User: The target is the heavy-metal-associated domain-containing protein from Aureivirga, and the binder is an antibody Fv with a heavy chain (HC) and a light chain (LC), each numbered straight through from its first residue.
Target: MKIQYFFILIFASLFFSCQSKETKPKETIKTEKQQTGIVQKTYKLDQFKQSCCIKIVDYSLKKIDGLEKIEADVKNQTLSVWYDSSKCDEAKIQEAINKTPYKIVK
Starting design, HC then LC: VH: EVKLHQSGAELVNPGASVKISCKAPGYLSRWVFIEWVKQRPGHGLEWIGEIWTDNGKTNYNEKFKDKATFTADTSSNTAYMQLSSLTSDDSAVYYCAKDNMRYWGQGTTVTVSS VL: DIELTQSPSSMYASLGERVTITCKASQDVYSYLNWFQQKPGKSPKTLIYHTDNLEDGVPSRFSGSGSGQDYSLIISSLEFEDMGIYYCLQTYGDPLTFGGGTKLELK

The two are predicted to dock like this:
């Protein structure tokens, strides 16, 4: 028998390429130290007072793969996000929000 | 190339209502705004308002809040605008658009007979 | 309401000419300004979104620039197919508002 072809599937990794929505991530079982699944975060956003502000933030966020849902409450100036932590991280979401006029308030 | 498909032209009597549909090819994403716009010759373009299709929340231009009613059916990927109590001032071309008006429908002409 | 003032309201230009259309907002719109073209009897076609992003399928002779209250659409070398009416649109403030349009005609 002869064979000797190695095709190495290099798993490139690790780079977050948020791409589409709509995967139905079932909640996942953590293995050893990492948990995956949908994470919810709520931010206060400066000057986030009108419906048009929601569209601006939504436009910035809509490109992020793994972002499943947003809800806005302009009366309280808050934005809640739900994201799949296996596909994107909070830092990418925060960066996208902070590119808008409606900065996250610490 | 994303195009929205609107329902056909309407010729209607004063005082009637009309319902215009706007269908996205494939899918409406889960939190898209559908915008509605009125265009009359000599009057430019006017934003009527919008609907957040995922949750049905609406935001109307105050000028149109008693004229237009928005709904959406996510199972058919279709948004609707109903115009009520039609007068000759409502004769116009109506557009839907999405993604901050990056993608437009072909327009629906409404003609209110006199 | 945020008012958008387009200049000029109409113009004539020759093939190959560089065309500049301006849009001035009554307040800062933070680069949330789009440009679209409308030909007679046709629906709007977005050319530029968010100040300077060229929409897919739009020729590279179109470009946008600006910030704050002052924005421009530029056609580097006018072609026959560029006739029509050009509008700016701000998507920053509620209600969304449009410029009055610039009608572009060939000499």
């Amino acid at each position: 028998m002869k064979i000797q072809y190695f095709f190495i599937l290099i798993f490139a990794s690790l780079f977050f390429s948020c791409q589409s929505k709509e995967t139905k991530p079932k909640e996942t079982i953590k293995t050893e130290k990492q948990q995956t699944g949908i994470v919810q975060k709520t931010y206060k956003l400066d000057q986030f007072k009108q419906s048009c502000c929601i569209k601006i933030v939504d436009y910035s966020l809509k490109k992020i793969d793994g972002l499943e849902k947003i809800e806005a409450d302009v009366k309280n100036q808050t934005l809640s996000v739900w994201y799949d932590s296996s596909k994107c991280d909070e830092a990418k979401i925060q960066e996208a929000i902070n590119k808008t006029p409606y900065k996250i308030v610490k | 190339e994303v195009k929205l498909h609107q329902s056909g032209a309407e010729l209607v009597n004063p005082g009637a209502s009309v319902k215009i549909s706007c269908k996205a090819p494939g899918y409406l994403s889960r939190w898209v705004f559908i915008e509605w716009v009125k265009q009359r010759p000599g009057h430019g373009l006017e934003w009527i308002g919008e609907i957040w299709t995922d949750n049905g929340k609406t935001n109307y231009n105050e000028k149109f809040k008693d004229k237009a009613t928005f709904t959406a059916d996510t199972s058919s990927n279709t948004a609707y605008m109903q115009l009520s109590s039609l007068t000759s001032d409502d004769s116009a071309v109506y557009y839907c658009a999405k993604d901050n008006m990056r993608y437009w429908g072909q327009g629906t002409t409404v003609t209110v007979s006199s | 309401d945020i008012e958008l003032t387009q200049s000029p309201s109409s113009m004539y230009a020759s093939l190959g000419e560089r065309v500049t259309i301006t849009c001035k907002a009554s307040q800062d719109v933070y680069s949330y300004l789009n440009w679209f073209q409308q030909k007679p009897g046709k629906s709007p076609k977005t050319l530029i979104y968010h100040t300077d992003n060229l929409e897919d399928g739009v020729p590279s002779r179109f470009s946008g620039s600006g910030s704050g209250q002052d924005y421009s659409l530029i056609i580097s070398s006018l072609e026959f197919e560029d006739m029509g009416i050009y509008y700016c649109l701000q998507t920053y403030g509620d209600p969304l508002t449009f410029g009055g349009g610039t009608k572009l005609e060939l000499k």
Nothing here was measured: the structures and the affinity rankings are all computed predictions. The first mutant carries three swaps, HC R30K in CDR-H1, HC N100D in CDR-H3 and LC Y30F in CDR-L1. How does it do?

Advisor: Predicted affinity falls, so the starting design remains the working design. Neither version is placed reliably on the target, so there are no contacts to explain the drop. R30K keeps a positive charge, N100D adds a negative one and Y30F removes a hydroxyl, but their effects can't be separated.

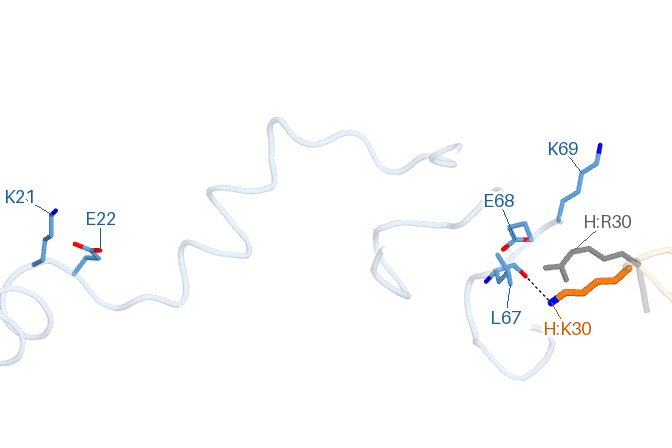
HC R30K near the target's Lys21, Glu22, Leu67, Glu68 and Lys69, with the old side chain gray, the new one orange and the target's residues blue. Only one of the repeated predictions is pictured each time, with dashes for its possible hydrogen bonds; some don't hold up in repeat predictions, and the text doesn't count them.

User: Next, HC E35D in CDR-H1, HC D99I in CDR-H3 and LC L96F in CDR-L3, all together?

Advisor: Predicted affinity falls again, and none of the three is kept. There is still no dependable pose. E35D shortens an acidic side chain, D99I trades a charge for a greasy branch, and L96F adds an aromatic ring; which of them hurts is unknown.

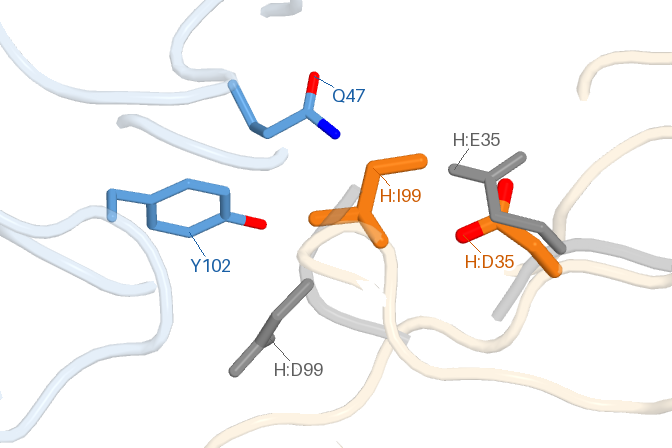
HC D99I and HC E35D near the target's Gln47 and Tyr102, with the old binder laid onto the new pose.

User: Then HC E50D in CDR-H2, with LC T91L and LC G93S in CDR-L3?

Advisor: Predicted affinity rises by a wide margin, and this mutant becomes the working design. It is also the first with a trustworthy pose. HC Asp50 lies against the target's Lys55 and forms a salt bridge with it, LC Ser93 hydrogen-bonds to the target's Gln50, and LC Leu91 only grazes Cys52 and Ile56. Opposite charges probably suit the Lys55 contact, but the gain belongs to the three swaps jointly.

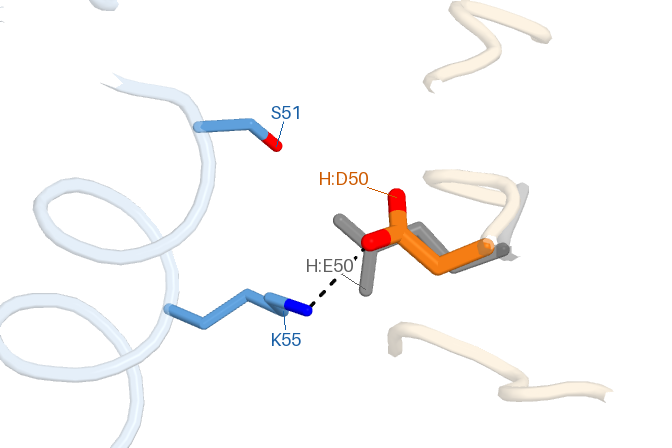
HC E50D near the target's Ser51 and Lys55.

User: What about LC S93T, a slightly bulkier hydroxyl residue at the position just changed?

Advisor: Predicted affinity stays about level, so Ser93 is retained. Thr93 keeps the hydrogen bond to the target's Gln50. Elsewhere, LC Tyr92 gains contact with Pro101 while HC Arg30 loses its contact with Glu68. A likely reading is that the hydroxyl matters more here than the extra methyl.

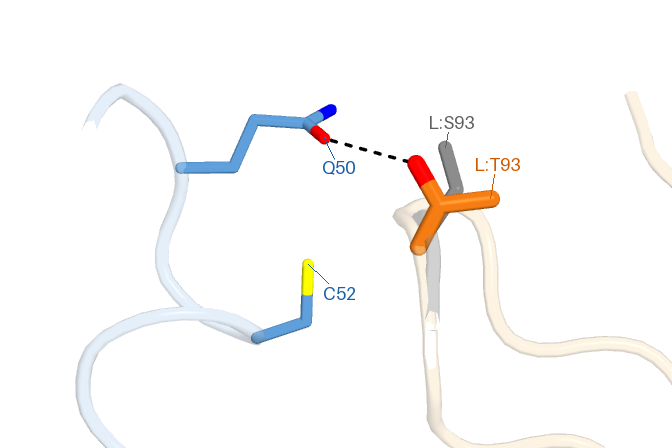
LC S93T near the target's Gln50 and Cys52.

User: And HC D50L, which replaces the acid in CDR-H2 with a hydrophobic side chain?

Advisor: Predicted affinity falls sharply, and Asp50 stays. Leu50 still rests against the target's Lys55, but the salt bridge is gone. HC Trp52 also loses Ala72. New hydrogen bonds, from HC Asn100 to the backbone of Lys55 and from LC Asp94 to Ser51, don't make up for it. The lost charge pairing is the likeliest cause.

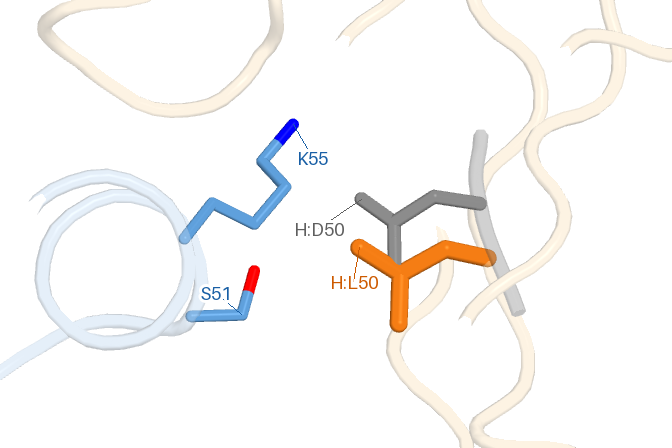
HC D50L near the target's Ser51 and Lys55.

User: Now LC D94Q, in CDR-L3: similar polarity, no charge?

Advisor: Predicted affinity falls, and Asp94 is kept. The aspartate's side chain hydrogen-bonds to the backbone of the target's Cys52; Gln94 stays against Cys52 but bonds to Ser51 instead. HC Asn100 gains a hydrogen bond to the backbone of Lys55, while HC Glu35 loses Lys55 and HC Asn59 loses its packing against Ser51. Perhaps the negative charge itself is useful here.

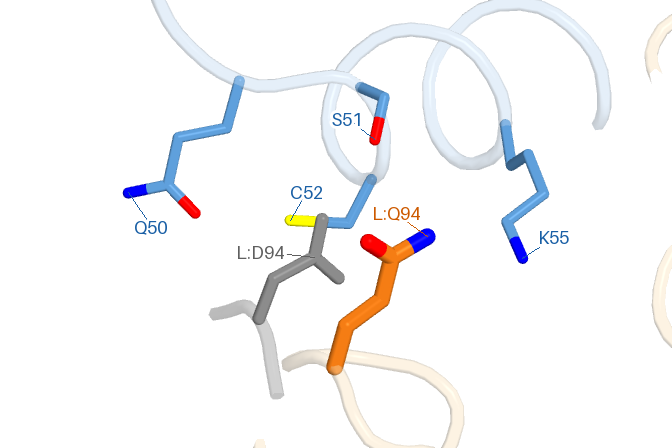
LC D94Q near the target's Gln50, Ser51, Cys52 and Lys55.

User: LC D94K, then, at the same position?

Advisor: Predicted affinity falls steeply, and the working design is unchanged. The mutant has no reliable pose, so its new contacts can't be read. Reversing the charge is a plausible culprit, since the target has lysines in this region, Lys55 among them.

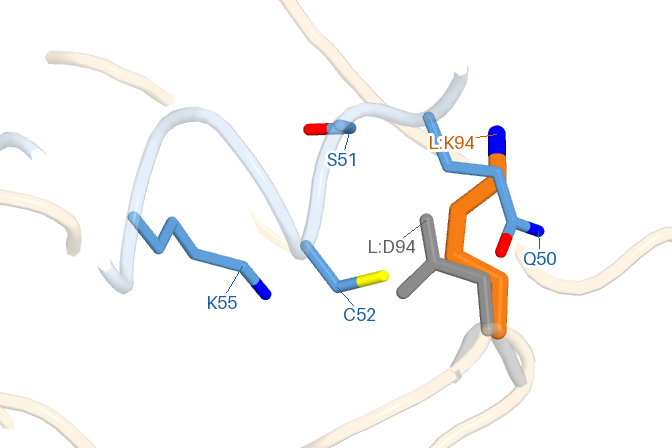
LC D94K near the target's Gln50, Ser51, Cys52 and Lys55, with the mutant laid onto the earlier design's pose.

User: And LC D94L, hydrophobic rather than charged?

Advisor: Predicted affinity falls, so Asp94 holds its place. Leu94 nestles against the target's Ser51 and Cys52 but can't replace the side-chain hydrogen bond. HC Glu35 loses Lys55, though HC Arg30 gains a hydrogen bond to the backbone of Ile64 and LC Tyr92 gains contact with Ile56. Greasy contact seems a poor substitute for a charged, polar group.

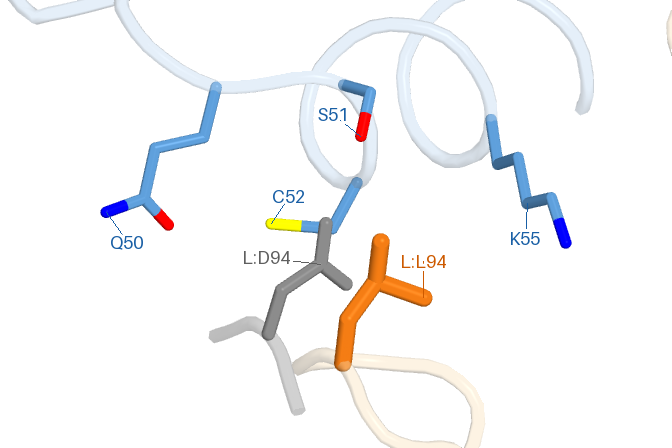
LC D94L near the target's Gln50, Ser51, Cys52 and Lys55.

User: Back to CDR-H2: HC W52F, one aromatic for a smaller one?

Advisor: Predicted affinity falls, and Trp52 stays. The tryptophan covers the target's Ile54, Ile70 and Ala72; Phe52 keeps no lasting contact with the target. HC Arg30 also loses Glu68. The smaller ring probably fills this hydrophobic patch less well.

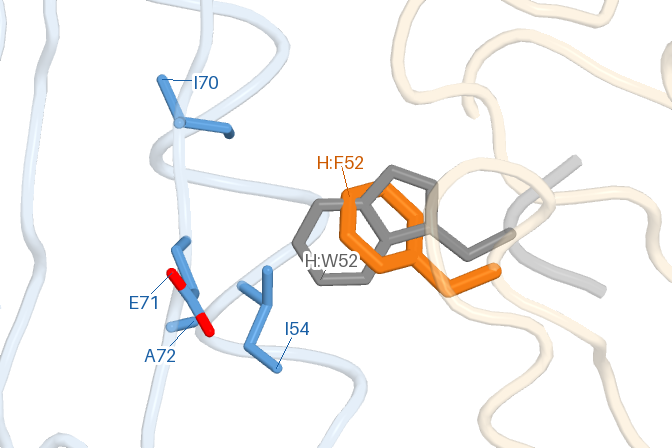
HC W52F near the target's Ile54, Ile70, Glu71 and Ala72.

User: How about HC D50E, LC T51S in CDR-L2 and LC L91I, combined?

Advisor: Predicted affinity falls, and all three are dropped. Glu50 keeps the salt bridge with the target's Lys55 and even adds a hydrogen bond to Ser51. LC residue 51 has no lasting contact before or after, and Ile91 touches only Ile56, lightly. Meanwhile HC Arg30 loses Glu68, HC Glu35 loses Lys55 and HC Trp52 loses Ala72. The longer acid may disturb its neighbors, but the trio can't be untangled.

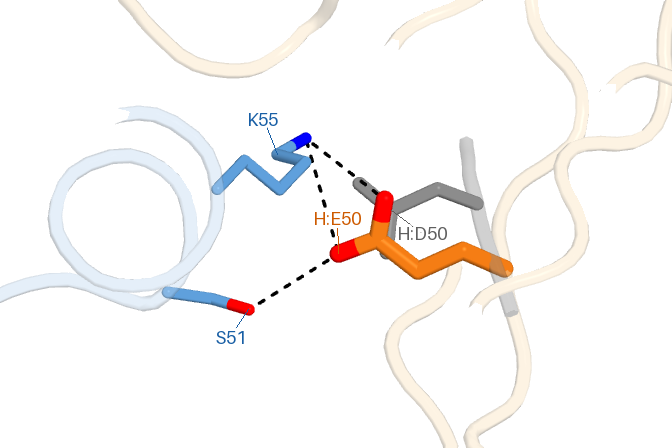
HC D50E near the target's Ser51 and Lys55.

User: Three swaps in CDR-L3, LC L91D, LC S93G and LC D94Y?

Advisor: Predicted affinity falls heavily, and none is carried forward. Asp91 makes no lasting contact, Gly93 loses the hydrogen bond to the target's Gln50, and Tyr94 lies against Ser51 and Cys52 without the aspartate's hydrogen bond. The binder also shifts: HC Trp52 leaves Ile70 and Ala72 for Lys55, and HC Glu35 loses Lys55. Losing polar contacts likely contributes, but no single swap can be blamed.

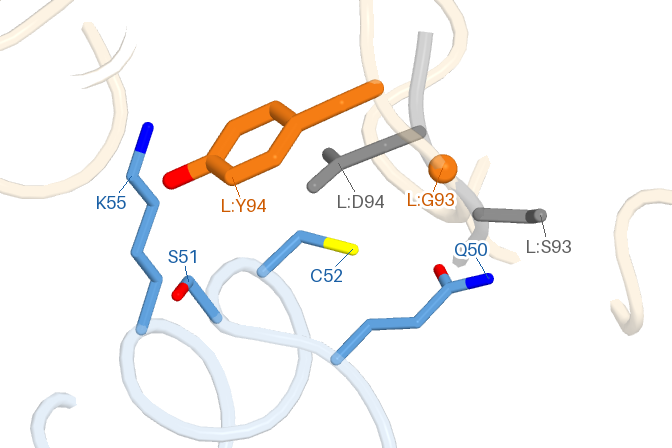
LC D94Y and LC S93G near the target's Gln50, Ser51, Cys52 and Lys55.

User: LC Y30K, in CDR-L1?

Advisor: Predicted affinity rises, and Lys30 joins the working design. The contacts don't explain why: neither Tyr30 nor Lys30 holds the target steadily in this comparison, and HC Arg30 loses Glu68. That same loss accompanied mutants that fell or held level, so it is a poor guide by itself.

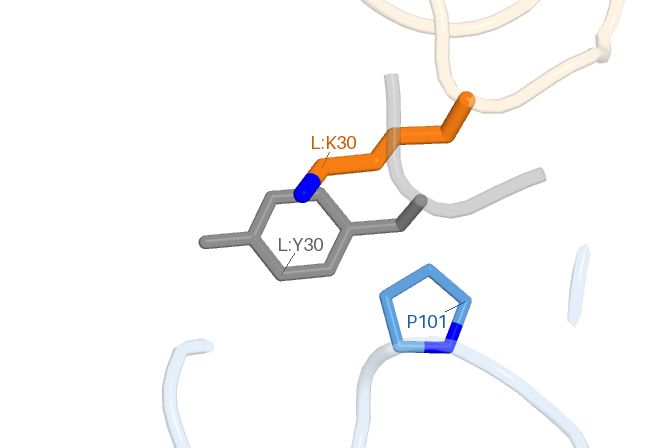
LC Y30K near the target's Pro101.

User: LC Y92G, which strips a CDR-L3 position of its side chain?

Advisor: Predicted affinity rises, and Gly92 is carried forward. Tyr92 sits against the target's Pro101; Gly92 only skims Cys52, Ile56 and Tyr102, and HC Arg30 loses Lys62. Since contact shrinks, the gain may come from relieving crowding, though the contacts don't prove it.

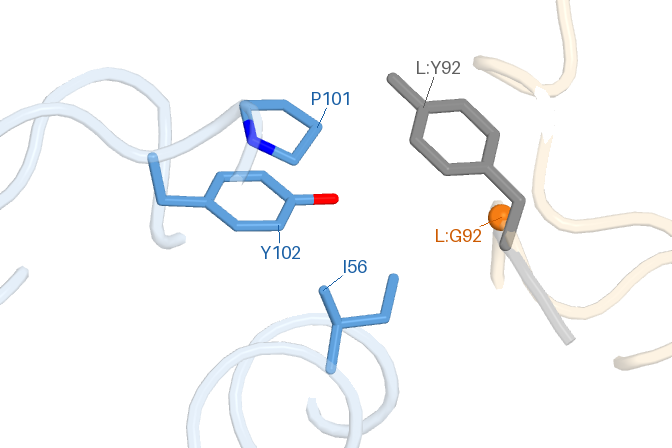
LC Y92G near the target's Ile56, Pro101 and Tyr102.

User: HC N100Q, one methylene longer in CDR-H3?

Advisor: Predicted affinity rises, and this becomes the working design. Asn100 lightly touches the target's Lys55, Ile56 and Tyr59, whereas Gln100 settles firmly against Tyr59. The extra length probably allows that fuller contact.

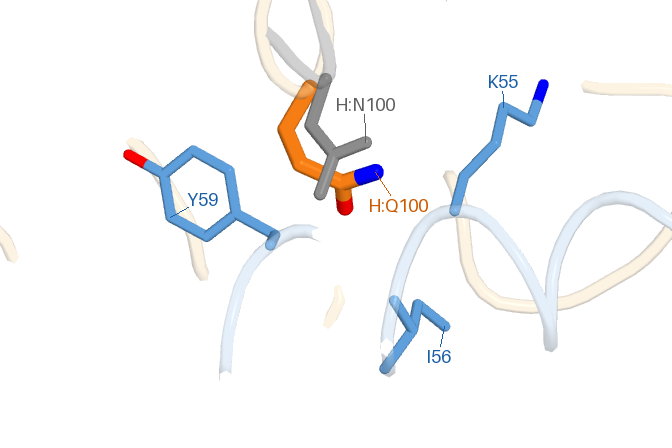
HC N100Q near the target's Lys55, Ile56 and Tyr59.

User: And HC N59I, in CDR-H2?

Advisor: Predicted affinity falls, and Asn59 stays. Ile59 still touches the target's Ser51 but loses the hydrogen bond to it. The pose moves too: HC Trp31 gives up Asp58, Leu67 and Glu68, while HC Arg30 gains Lys62 and both HC Trp52 and HC Gln100 gain Lys55. A hydrophobic side chain is probably a poor match for a serine.

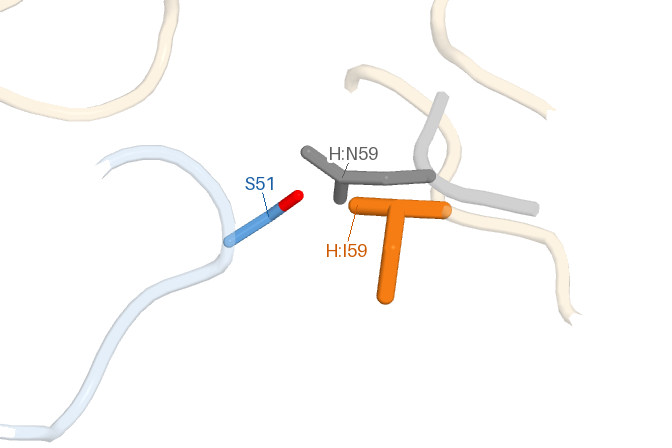
HC N59I near the target's Ser51.

User: Which design is best overall?

Advisor: The one completed by N100Q. It carries HC E50D and N100Q with LC Y30K, T91L, Y92G and G93S, and its predicted affinity is far above the start's.
Final design, HC then LC: VH: EVKLHQSGAELVNPGASVKISCKAPGYLSRWVFIEWVKQRPGHGLEWIGDIWTDNGKTNYNEKFKDKATFTADTSSNTAYMQLSSLTSDDSAVYYCAKDQMRYWGQGTTVTVSS VL: DIELTQSPSSMYASLGERVTITCKASQDVKSYLNWFQQKPGKSPKTLIYHTDNLEDGVPSRFSGSGSGQDYSLIISSLEFEDMGIYYCLQLGSDPLTFGGGTKLELK

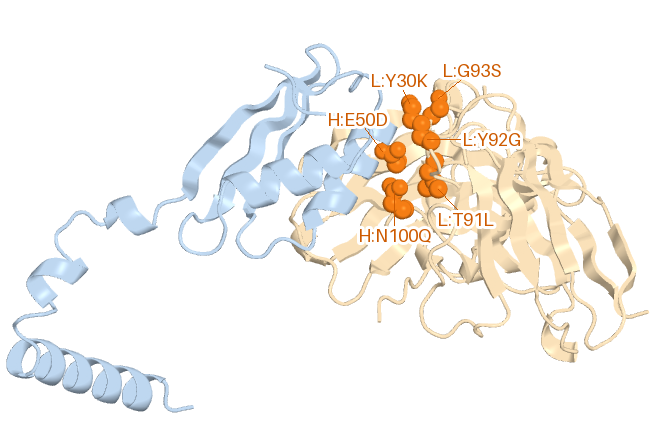
The whole final complex, with the target pale blue, the binder pale orange and the side chains that differ from the start shown as orange spheres.

User: So what does this target want from a binder?

Advisor: The predictions favor acids facing its lysines. HC Asp50 and Glu35 both pair with Lys55, and HC Asp99 pairs with Lys62. At HC 50, leucine does badly; glutamate preserves the pairing but fell in a combined mutant, so its own effect is open.

They also favor large aromatics in CDR-H1 and CDR-H2. HC Trp52 covers Ile54, Ile70 and Ala72, where phenylalanine falls short, and HC Trp31 spans Asp58 and Leu67 through Ile70.

Around Gln50 to Cys52, small polar groups look best. LC 94 favors aspartate over glutamine, leucine and especially lysine; tyrosine was tried only in company. LC 93 accepts serine or threonine, and HC Asn59 should keep its hydrogen bond to Ser51.

At Tyr59, HC 100 favors glutamine's reach over asparagine. LC 92 favors glycine over tyrosine, and LC 30 favors lysine over tyrosine, for reasons the contacts leave unclear. LC 91 is unresolved, because every change there came with others.

Avoid, then, removing the acid at HC 50, putting a positive charge at LC 94, shrinking Trp52, or placing grease against Ser51.